# Mutating a nanobody against a Massilia Hpt domain

The target was an Hpt domain-containing protein from an unclassified Massilia.

Target sequence: MSAPDLQGKVDLMAKLFRGRLPVRFEKMNEALAACQAGAADPQAGLTELHRLLHSLAGAAGTFGLDGLGQQAKEIEHQVAALLANGQHSDADLARIGQALHTLQSKN

Starting nanobody, numbered sequentially along the chain: QVQLVESGGGLVQAGGSLRLSCAASGSISGINSLGWYRQAPGKERELVAAIFIILELIYYADSVKGRFTISRDNAKNTVYLQMNSLKPEDTAVYYCAAGRQALRFDYWGQGTQVTVSS

In silico complex, binder last:
């Protein structure tokens, strides 16, 4: 069965995606804050940050925002490495924070 | 290899409500798009509402905004369309649809008839 083409709605959906980028970035900043010293479960914070970056990379790729998508994927890989280690330092979080700030300033 | 079965259609008076259900089975772990289309007699099939999972977006056609709500229950592998304040122009066969790629629908249910009388 042939599916109706969504092509005529892609521009609208891309506009909706771009309009929600600030909310996505805010959630990432909150997740990073949950990784800081004194947090109850810093690994849960990293897991949430990884999820948010993975989702952003996939969505950006769908709408042809390859720069945003690639930068999100690079940060995702850094976070995934920290998760695989099972631990992270304040220096690791500072590096991730700077990368997130750069990502947000360019988008 | 994805099967979609709609239920919940029927005859309702204008102003009434219906809830459509779509049970999904088969190889469903890779589904990223879920939606409802409708087709009235003599008209083209139109997208009514959709959840684009990885995009984190929900779409509604202008004609149904504020009246229809799409939702899903992952534990039951079911997607719903709550239809409120129904109008005669909502009369159509409603089809559940799913896709593995964002913004694309490859799998379709058999359809369920919704008839709204004035």
């Amino acid at each position: 069965m042939s599916a109706p083409d969504l092509q005529g709605k892609v521009d609208l959906m891309a506009k909706l995606f771009r309009g929600r980028l600030p909310v996505r970035f805010e959630k990432m900043n909150e997740a990073l804050a949950a990784c800081q010293a004194g947090a109850a479960d810093p690994q849960a914070g990293l897991t949430e940050l990884h999820r948010l970056l993975h989702s952003l990379a996939g969505a950006a790729g769908t709408f042809g925002l390859d720069g945003l998508g690639q930068q999100a994927k690079e940060i995702e890989h850094q976070v995934a490495a920290l998760l695989a280690n099972g631990q992270h330092s304040d220096a690791d979080l500072a590096r991730i924070g700077q990368a997130l700030h750069t990502l947000q300033s360019k988008n | 290899q994805v099967q979609l079965v709609e239920s919940g259609g029927g005859l309702v008076q204008a102003g009434g409500s219906l809830r459509l259900s779509c049970a999904a089975s088969g190889s469903i772990s890779g589904i990223n798009s879920l939606g409802w289309y409708r087709q009235a007699p003599g008209k083209e099939r139109e997208l009514v509402a959709a959840i684009f999972i990885i995009l984190e977006l929900i779409y509604y056609a202008d004609s149904v905004k504020g009246r229809f709500t799409i939702s899903r229950d992952n534990a039951k592998n079911t997607v719903y369309l709550q239809m409120n304040s129904l109008k005669p122009e909502d009369t159509a066969v409603y089809y559940c649809a799913a896709g593995r790629q964002a913004l694309r629908f490859d799998y379709w249910g058999q359809g369920t008839q919704v008839t709204v009388s004035s």

All structures and binding effects here were computed rather than measured, so experiments might show otherwise.

## Design 1: I54F

The binder's Ile54, in CDR2, made a backbone hydrogen bond to the target's Ser55. Summary for I54F: a predicted improvement. Phe54 lay against the target's Ser55 and Gly58 in place of that bond. Glycine leaves a helix surface exposed, which probably suited a flat ring. This became the running best.

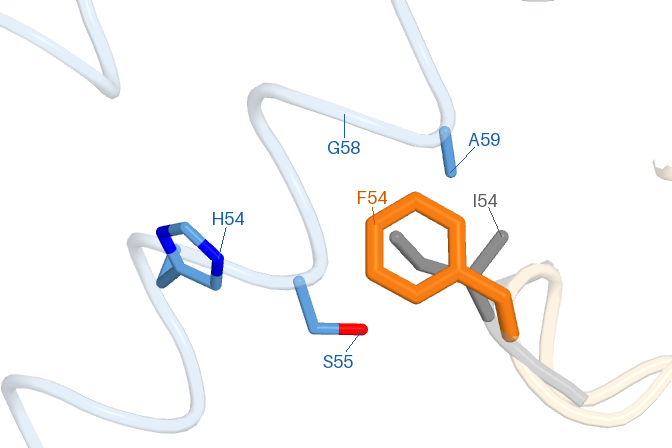
I54F near target His54, Ser55, Gly58 and Ala59, with the old side chain gray, the new one orange and target residues blue. Each close-up shows one of several predicted models, with close polar atoms joined by dashes; a bond that most other predictions lack is treated as absent in the text.

## Design 2: N32R/L57F/Y59L

The binder's Asn32, in CDR1, had no lasting target contact. In CDR2, Leu57 touched the target's Leu16, Phe17 and Phe63, and Tyr59 touched its Lys9, Leu12 and Met13. The binder with N32R/L57F/Y59L was a far stronger predicted hit than the running best.

Arg32 reached the target's Gly61 and Thr62, Phe57 met its Met13 and Leu16, and Leu59 kept only Lys9. The pose shifted, bringing the binder's Phe54 onto target Ala59. The binder's Ala102 gained contact with target Val10 and a backbone-to-backbone hydrogen bond with target Thr62. Meanwhile, binder Tyr37 left target Pro4, and target Arg24 lost its hydrogen bond to binder Leu55 and its salt bridge with binder Glu56.

The new seating probably outweighed those losses, though no single mutation could take the credit. All three were carried forward.

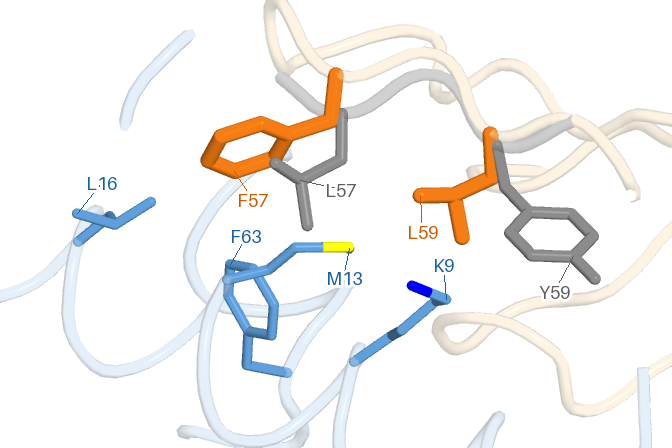
L57F/Y59L near target Lys9, Met13, Leu16 and Phe63, with the old binder laid onto the new pose.

## Design 3: E56D

The binder's Glu56, in CDR2, no longer had a steady partner on the target. E56D vs. the running best: equivalent in predicted binding. Asp56 found no partner either, so shortening this acidic side chain probably cost little. The running best was unchanged.

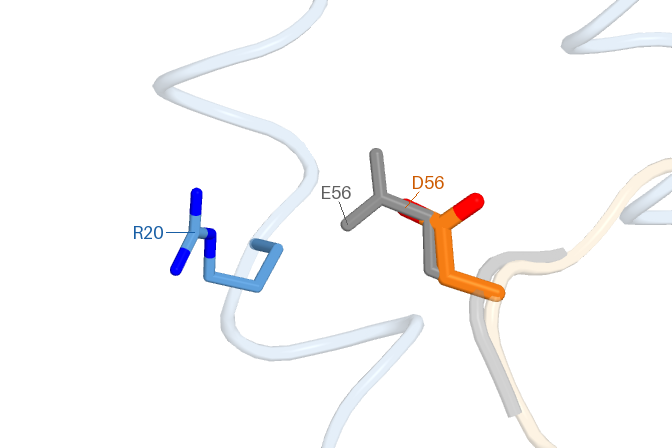
E56D beside target Arg20.

## Design 4: A102G

The binder's Ala102, in CDR3, rested against target Val10 and hydrogen bonded to target Thr62, backbone to backbone. Summary for A102G: a large predicted setback. The binder could no longer be placed reliably. Glycine removed the methyl group and may have loosened the backbone that made the bond. Ala102 stayed.

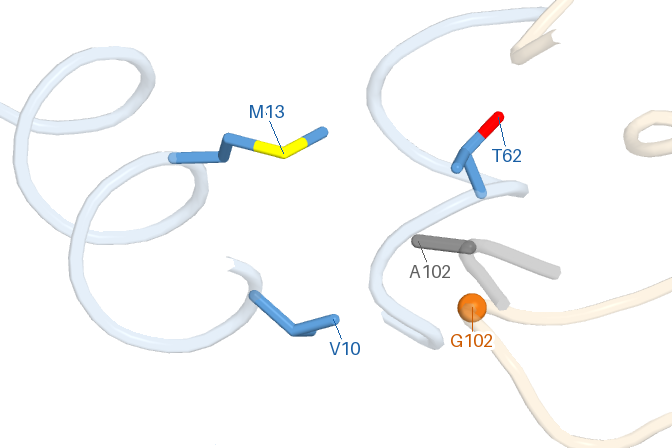
A102G near target Val10, Met13 and Thr62.

## Design 5: F54R

The binder's Phe54 covered the target's Gly58 and Ala59. With F54R, the binder was a much weaker predicted hit than the running best, and its position was uncertain. A flexible, charged side chain was probably a poor substitute for a ring on this small nonpolar patch. The mutation was dropped.

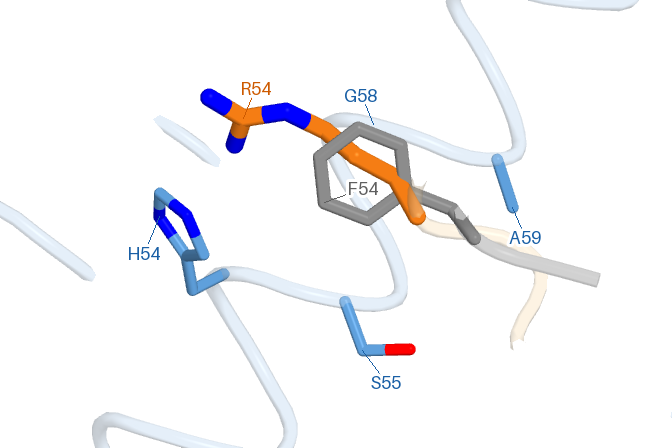
F54R near target His54, Ser55, Gly58 and Ala59.

## Design 6: R100K

The binder's Arg100, in CDR3, only grazed the target's Gly61 and Thr62. R100K vs. the running best: about equal in the predictions. Lys100 brushed the same residues and kept the positive charge, so little seemed to change at this peripheral site. Arg100 was retained.

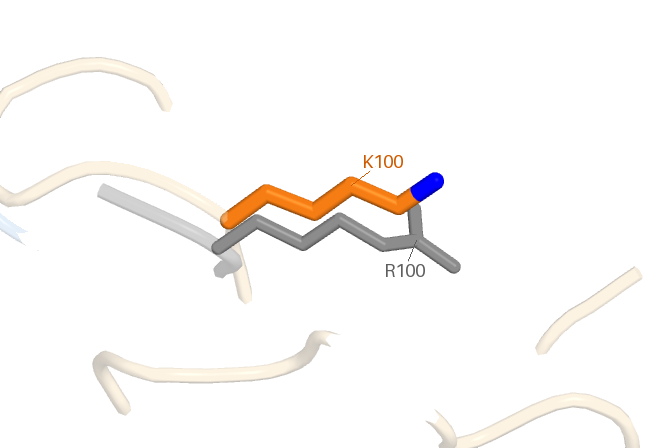
R100K, with no target residue close enough to be drawn.

## Design 7: A102N

This mutation again replaced the binder's Ala102, which contacted target Val10 and the backbone of target Thr62. Summary for A102N: a major predicted setback. No dependable binding geometry emerged. Asparagine is larger and polar, and may have crowded a snug site. Together with glycine, it suggested a narrow size preference, and alanine remained.

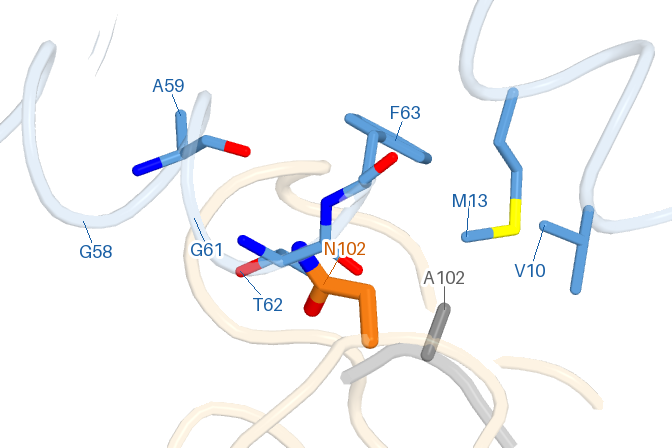
A102N laid onto the earlier design's pose, near target Val10, Met13, Thr62 and Phe63.

## Design 8: F54V/R100Y/L103F

The binder's Phe54 lay over target Gly58 and Ala59, while Arg100 skimmed target Gly61 and Thr62. Leu103, in CDR3, leaned on target Leu6 and Val10. The triple mutant was a far weaker predicted hit than the running best, with no trustworthy placement. Losing the ring at 54 or adding bulk in CDR3 could have been responsible, but this design could not separate them. None was kept.

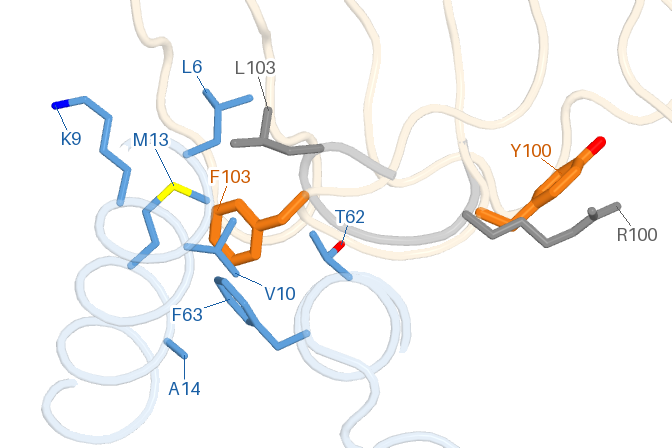
L103F/R100Y laid onto the earlier design's pose, near target Leu6, Val10, Met13 and Thr62.

## Design 9: L55H

The binder's Leu55, in CDR2, nestled against the target's Ala59, Thr62 and Phe63. L55H vs. the running best: much weaker predicted binding. The docking became uncertain, plausibly because a polar, rigid imidazole fitted this mostly hydrophobic spot poorly. Leu55 stayed.

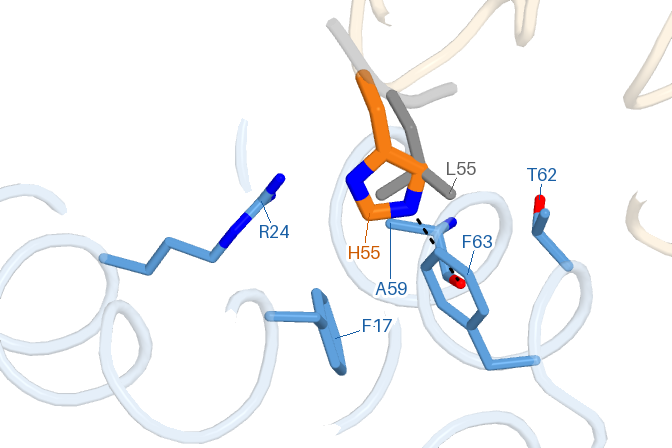
L55H near target Phe17, Arg24, Ala59, Thr62 and Phe63.

## Design 10: R32D/F57G/L103F

The binder's Arg32 touched target Gly61 and Thr62, Phe57 touched target Met13 and Leu16, and Leu103 touched target Leu6 and Val10. Summary for R32D/F57G/L103F: a severe predicted setback, leaving no convincing complex. The mutations shortened and reversed a charged side chain, removed a hydrophobic one and enlarged another. Any of these could have mattered, and all were discarded.

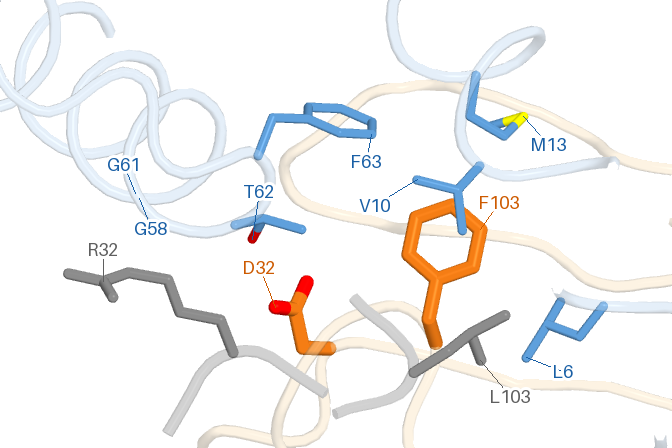
L103F/R32D near target Leu6, Val10, Gly61 and Thr62.

## Design 11: F54V

Here only the binder's Phe54, over target Gly58 and Ala59, was replaced. The binder with F54V was a far weaker predicted hit than the running best and had no well-defined pose. Valine is hydrophobic but was probably too short to cover the patch. This mutation alone could have accounted for design 8, leaving the other two there unresolved. Phe54 was kept.

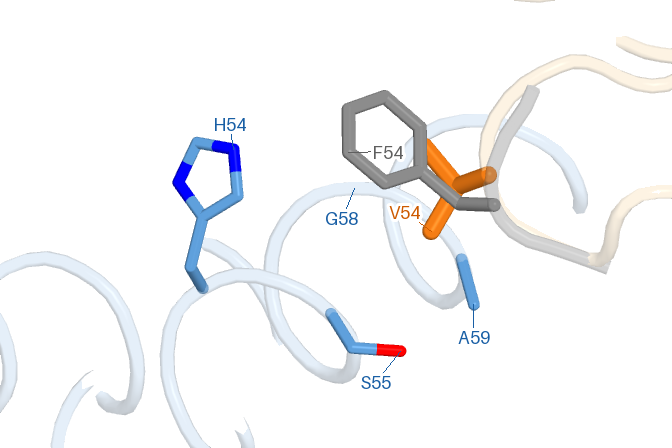
F54V near target His54, Ser55, Gly58 and Ala59.

## Design 12: F54L/L55I/F57L/A102L

In the binder's CDR2, Phe54 contacted target Gly58 and Ala59, Leu55 contacted target Ala59, Thr62 and Phe63, and Phe57 contacted target Met13 and Leu16. Ala102 sat by target Val10 and bonded to target Thr62. This set vs. the running best: far weaker in the predictions, without a reliable pose. F54L and A102L were the likeliest causes, since both positions had already proved sensitive, but neither was isolated here. The running best stood.

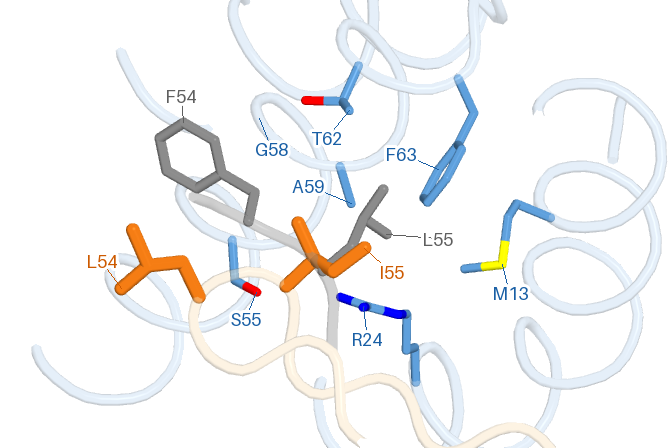
L55I/F54L near target Gly58, Ala59, Thr62 and Phe63.

## Design 13: R32T/F54L/L55Y

The binder's Arg32, Phe54 and Leu55 together covered the target's Gly58, Ala59, Gly61, Thr62 and Phe63. Summary for R32T/F54L/L55Y: a large predicted setback. The binder's location was unresolved. Reduced reach at 32, the missing ring at 54 or crowding at 55 might each have contributed. Nothing was carried forward.

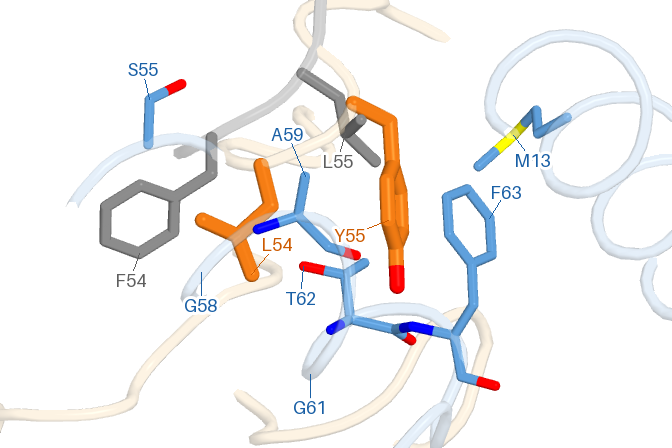
L55Y/F54L laid onto the earlier design's pose, near target Gly58, Ala59, Thr62 and Phe63.

## Design 14: L55I/E56D/F57L/R100H

The binder's Leu55 contacted target Ala59, Thr62 and Phe63, and Phe57 contacted target Met13 and Leu16. Glu56 had no steady contact, and Arg100 only skirted target Gly61 and Thr62. The binder with these four mutations was a stronger predicted hit than the running best.

Ile55 and His100 kept their predecessors' contacts, Asp56 lightly brushed target Met13, and the restored Leu57 met target Val10 and Met13. The pose shifted again. Binder Leu59 gained target Leu6, the framework's Asp62 reached target Met1, and binder Gln101 met target Gly64, while binder Phe52 left target Met13.

The gain may have come from a better overall fit of CDR2, but could not be assigned to one mutation. L55I and F57L were evidently tolerable in this setting, adding to the suspicion on the other two mutations in design 12. This became the running best.

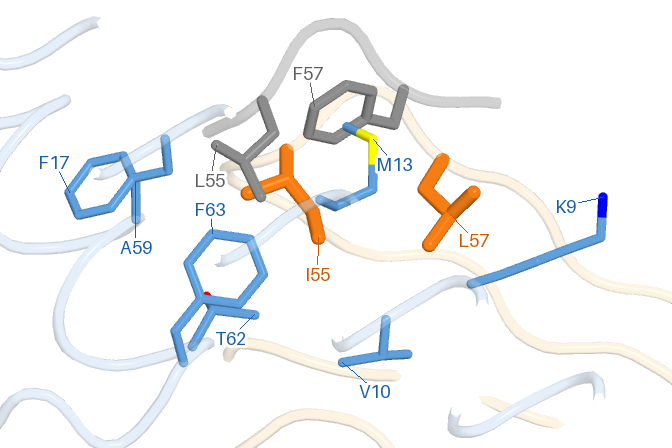
L55I/F57L near target Val10, Met13, Ala59, Thr62 and Phe63.

## Design 15: F54L

The binder's Phe54 now spanned the target's His54, Gly58 and Ala59. F54L vs. the running best: much weaker predicted binding, with no credible placement. Leucine kept the hydrophobic character but lacked the broad, flat face that this surface seemed to favor. Phe54 remained.

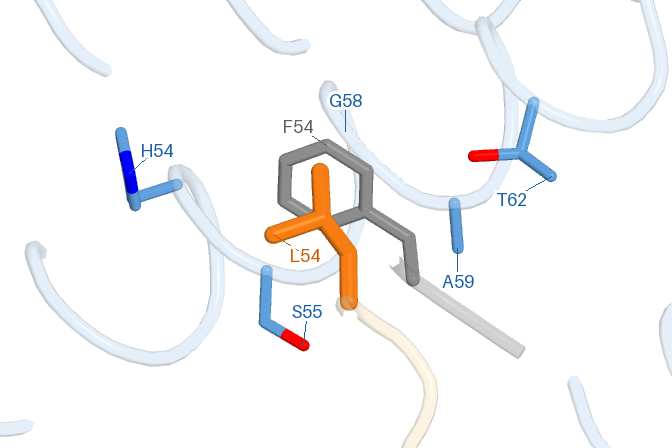
F54L near target His54, Ser55, Gly58, Ala59 and Thr62.

## Design 16: F54V

Valine was tried again in place of the binder's Phe54, whose ring lay across target His54, Gly58 and Ala59. Summary for F54V: a large predicted setback. As in design 11, no stable answer emerged for where the binder sat, so the preference for the ring appeared to have survived the shift in pose. The mutation was not kept.

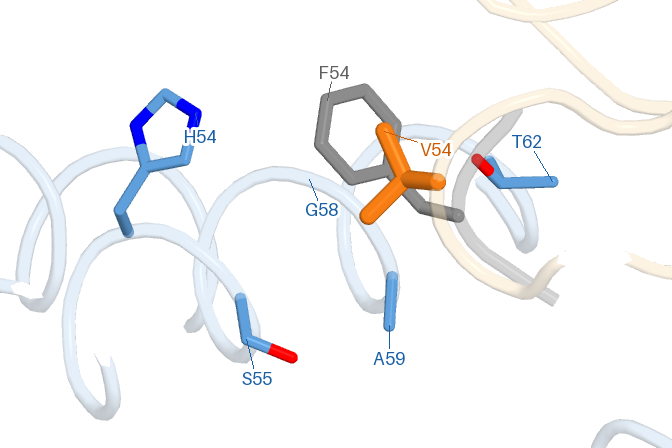
F54V near target His54, Ser55, Gly58, Ala59 and Thr62.

## What the predictions favored

Design 14 was the best overall, with a confidently modelled interface and far better predicted binding than the start. It carried N32R/I54F/L55I/E56D/Y59L/R100H.

Final sequence: QVQLVESGGGLVQAGGSLRLSCAASGSISGIRSLGWYRQAPGKERELVAAIFIFIDLILYADSVKGRFTISRDNAKNTVYLQMNSLKPEDTAVYYCAAGHQALRFDYWGQGTQVTVSS

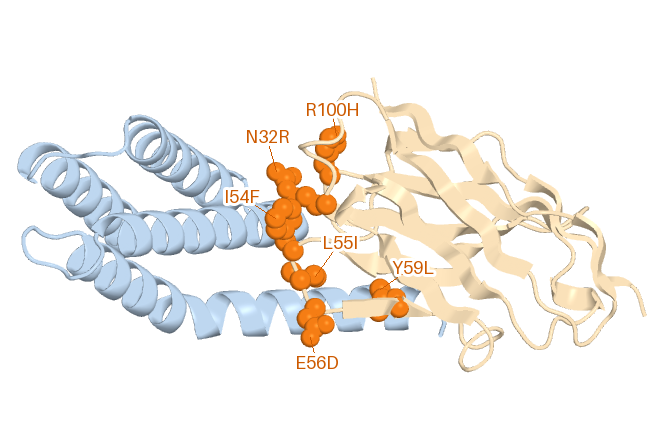
The final complex, with the target pale blue, the binder pale orange and side chains that differ from the start as orange spheres.

The predictions most clearly favored phenylalanine at binder position 54, lying across the target's His54, Gly58 and Ala59. It beat the original isoleucine, and arginine, valine and leucine each did far worse. They also favored alanine at binder position 102, beside target Val10 and bonded to the backbone of target Thr62. At binder position 55, leucine or isoleucine suited the target's Ala59, Thr62 and Phe63.

Binder leucines 47, 57, 59 and 103 covered the target helix bearing Leu6, Lys9, Val10 and Met13. Binder Arg32 lay along target Gly58, Gly61 and Thr62. At the edges, binder Gln101 touched target Gly64 and binder Asp62 hydrogen bonded to the backbone of target Met1. None of these was tested alone, so their individual importance was less certain. Binder positions 56 and 100 tolerated conservative swaps.

Overall, the predictions favored close, mostly nonpolar contact, even at the cost of a salt bridge. The changes to avoid in the binder were removing the ring at 54, putting histidine at 55, and making 102 either smaller or larger and polar.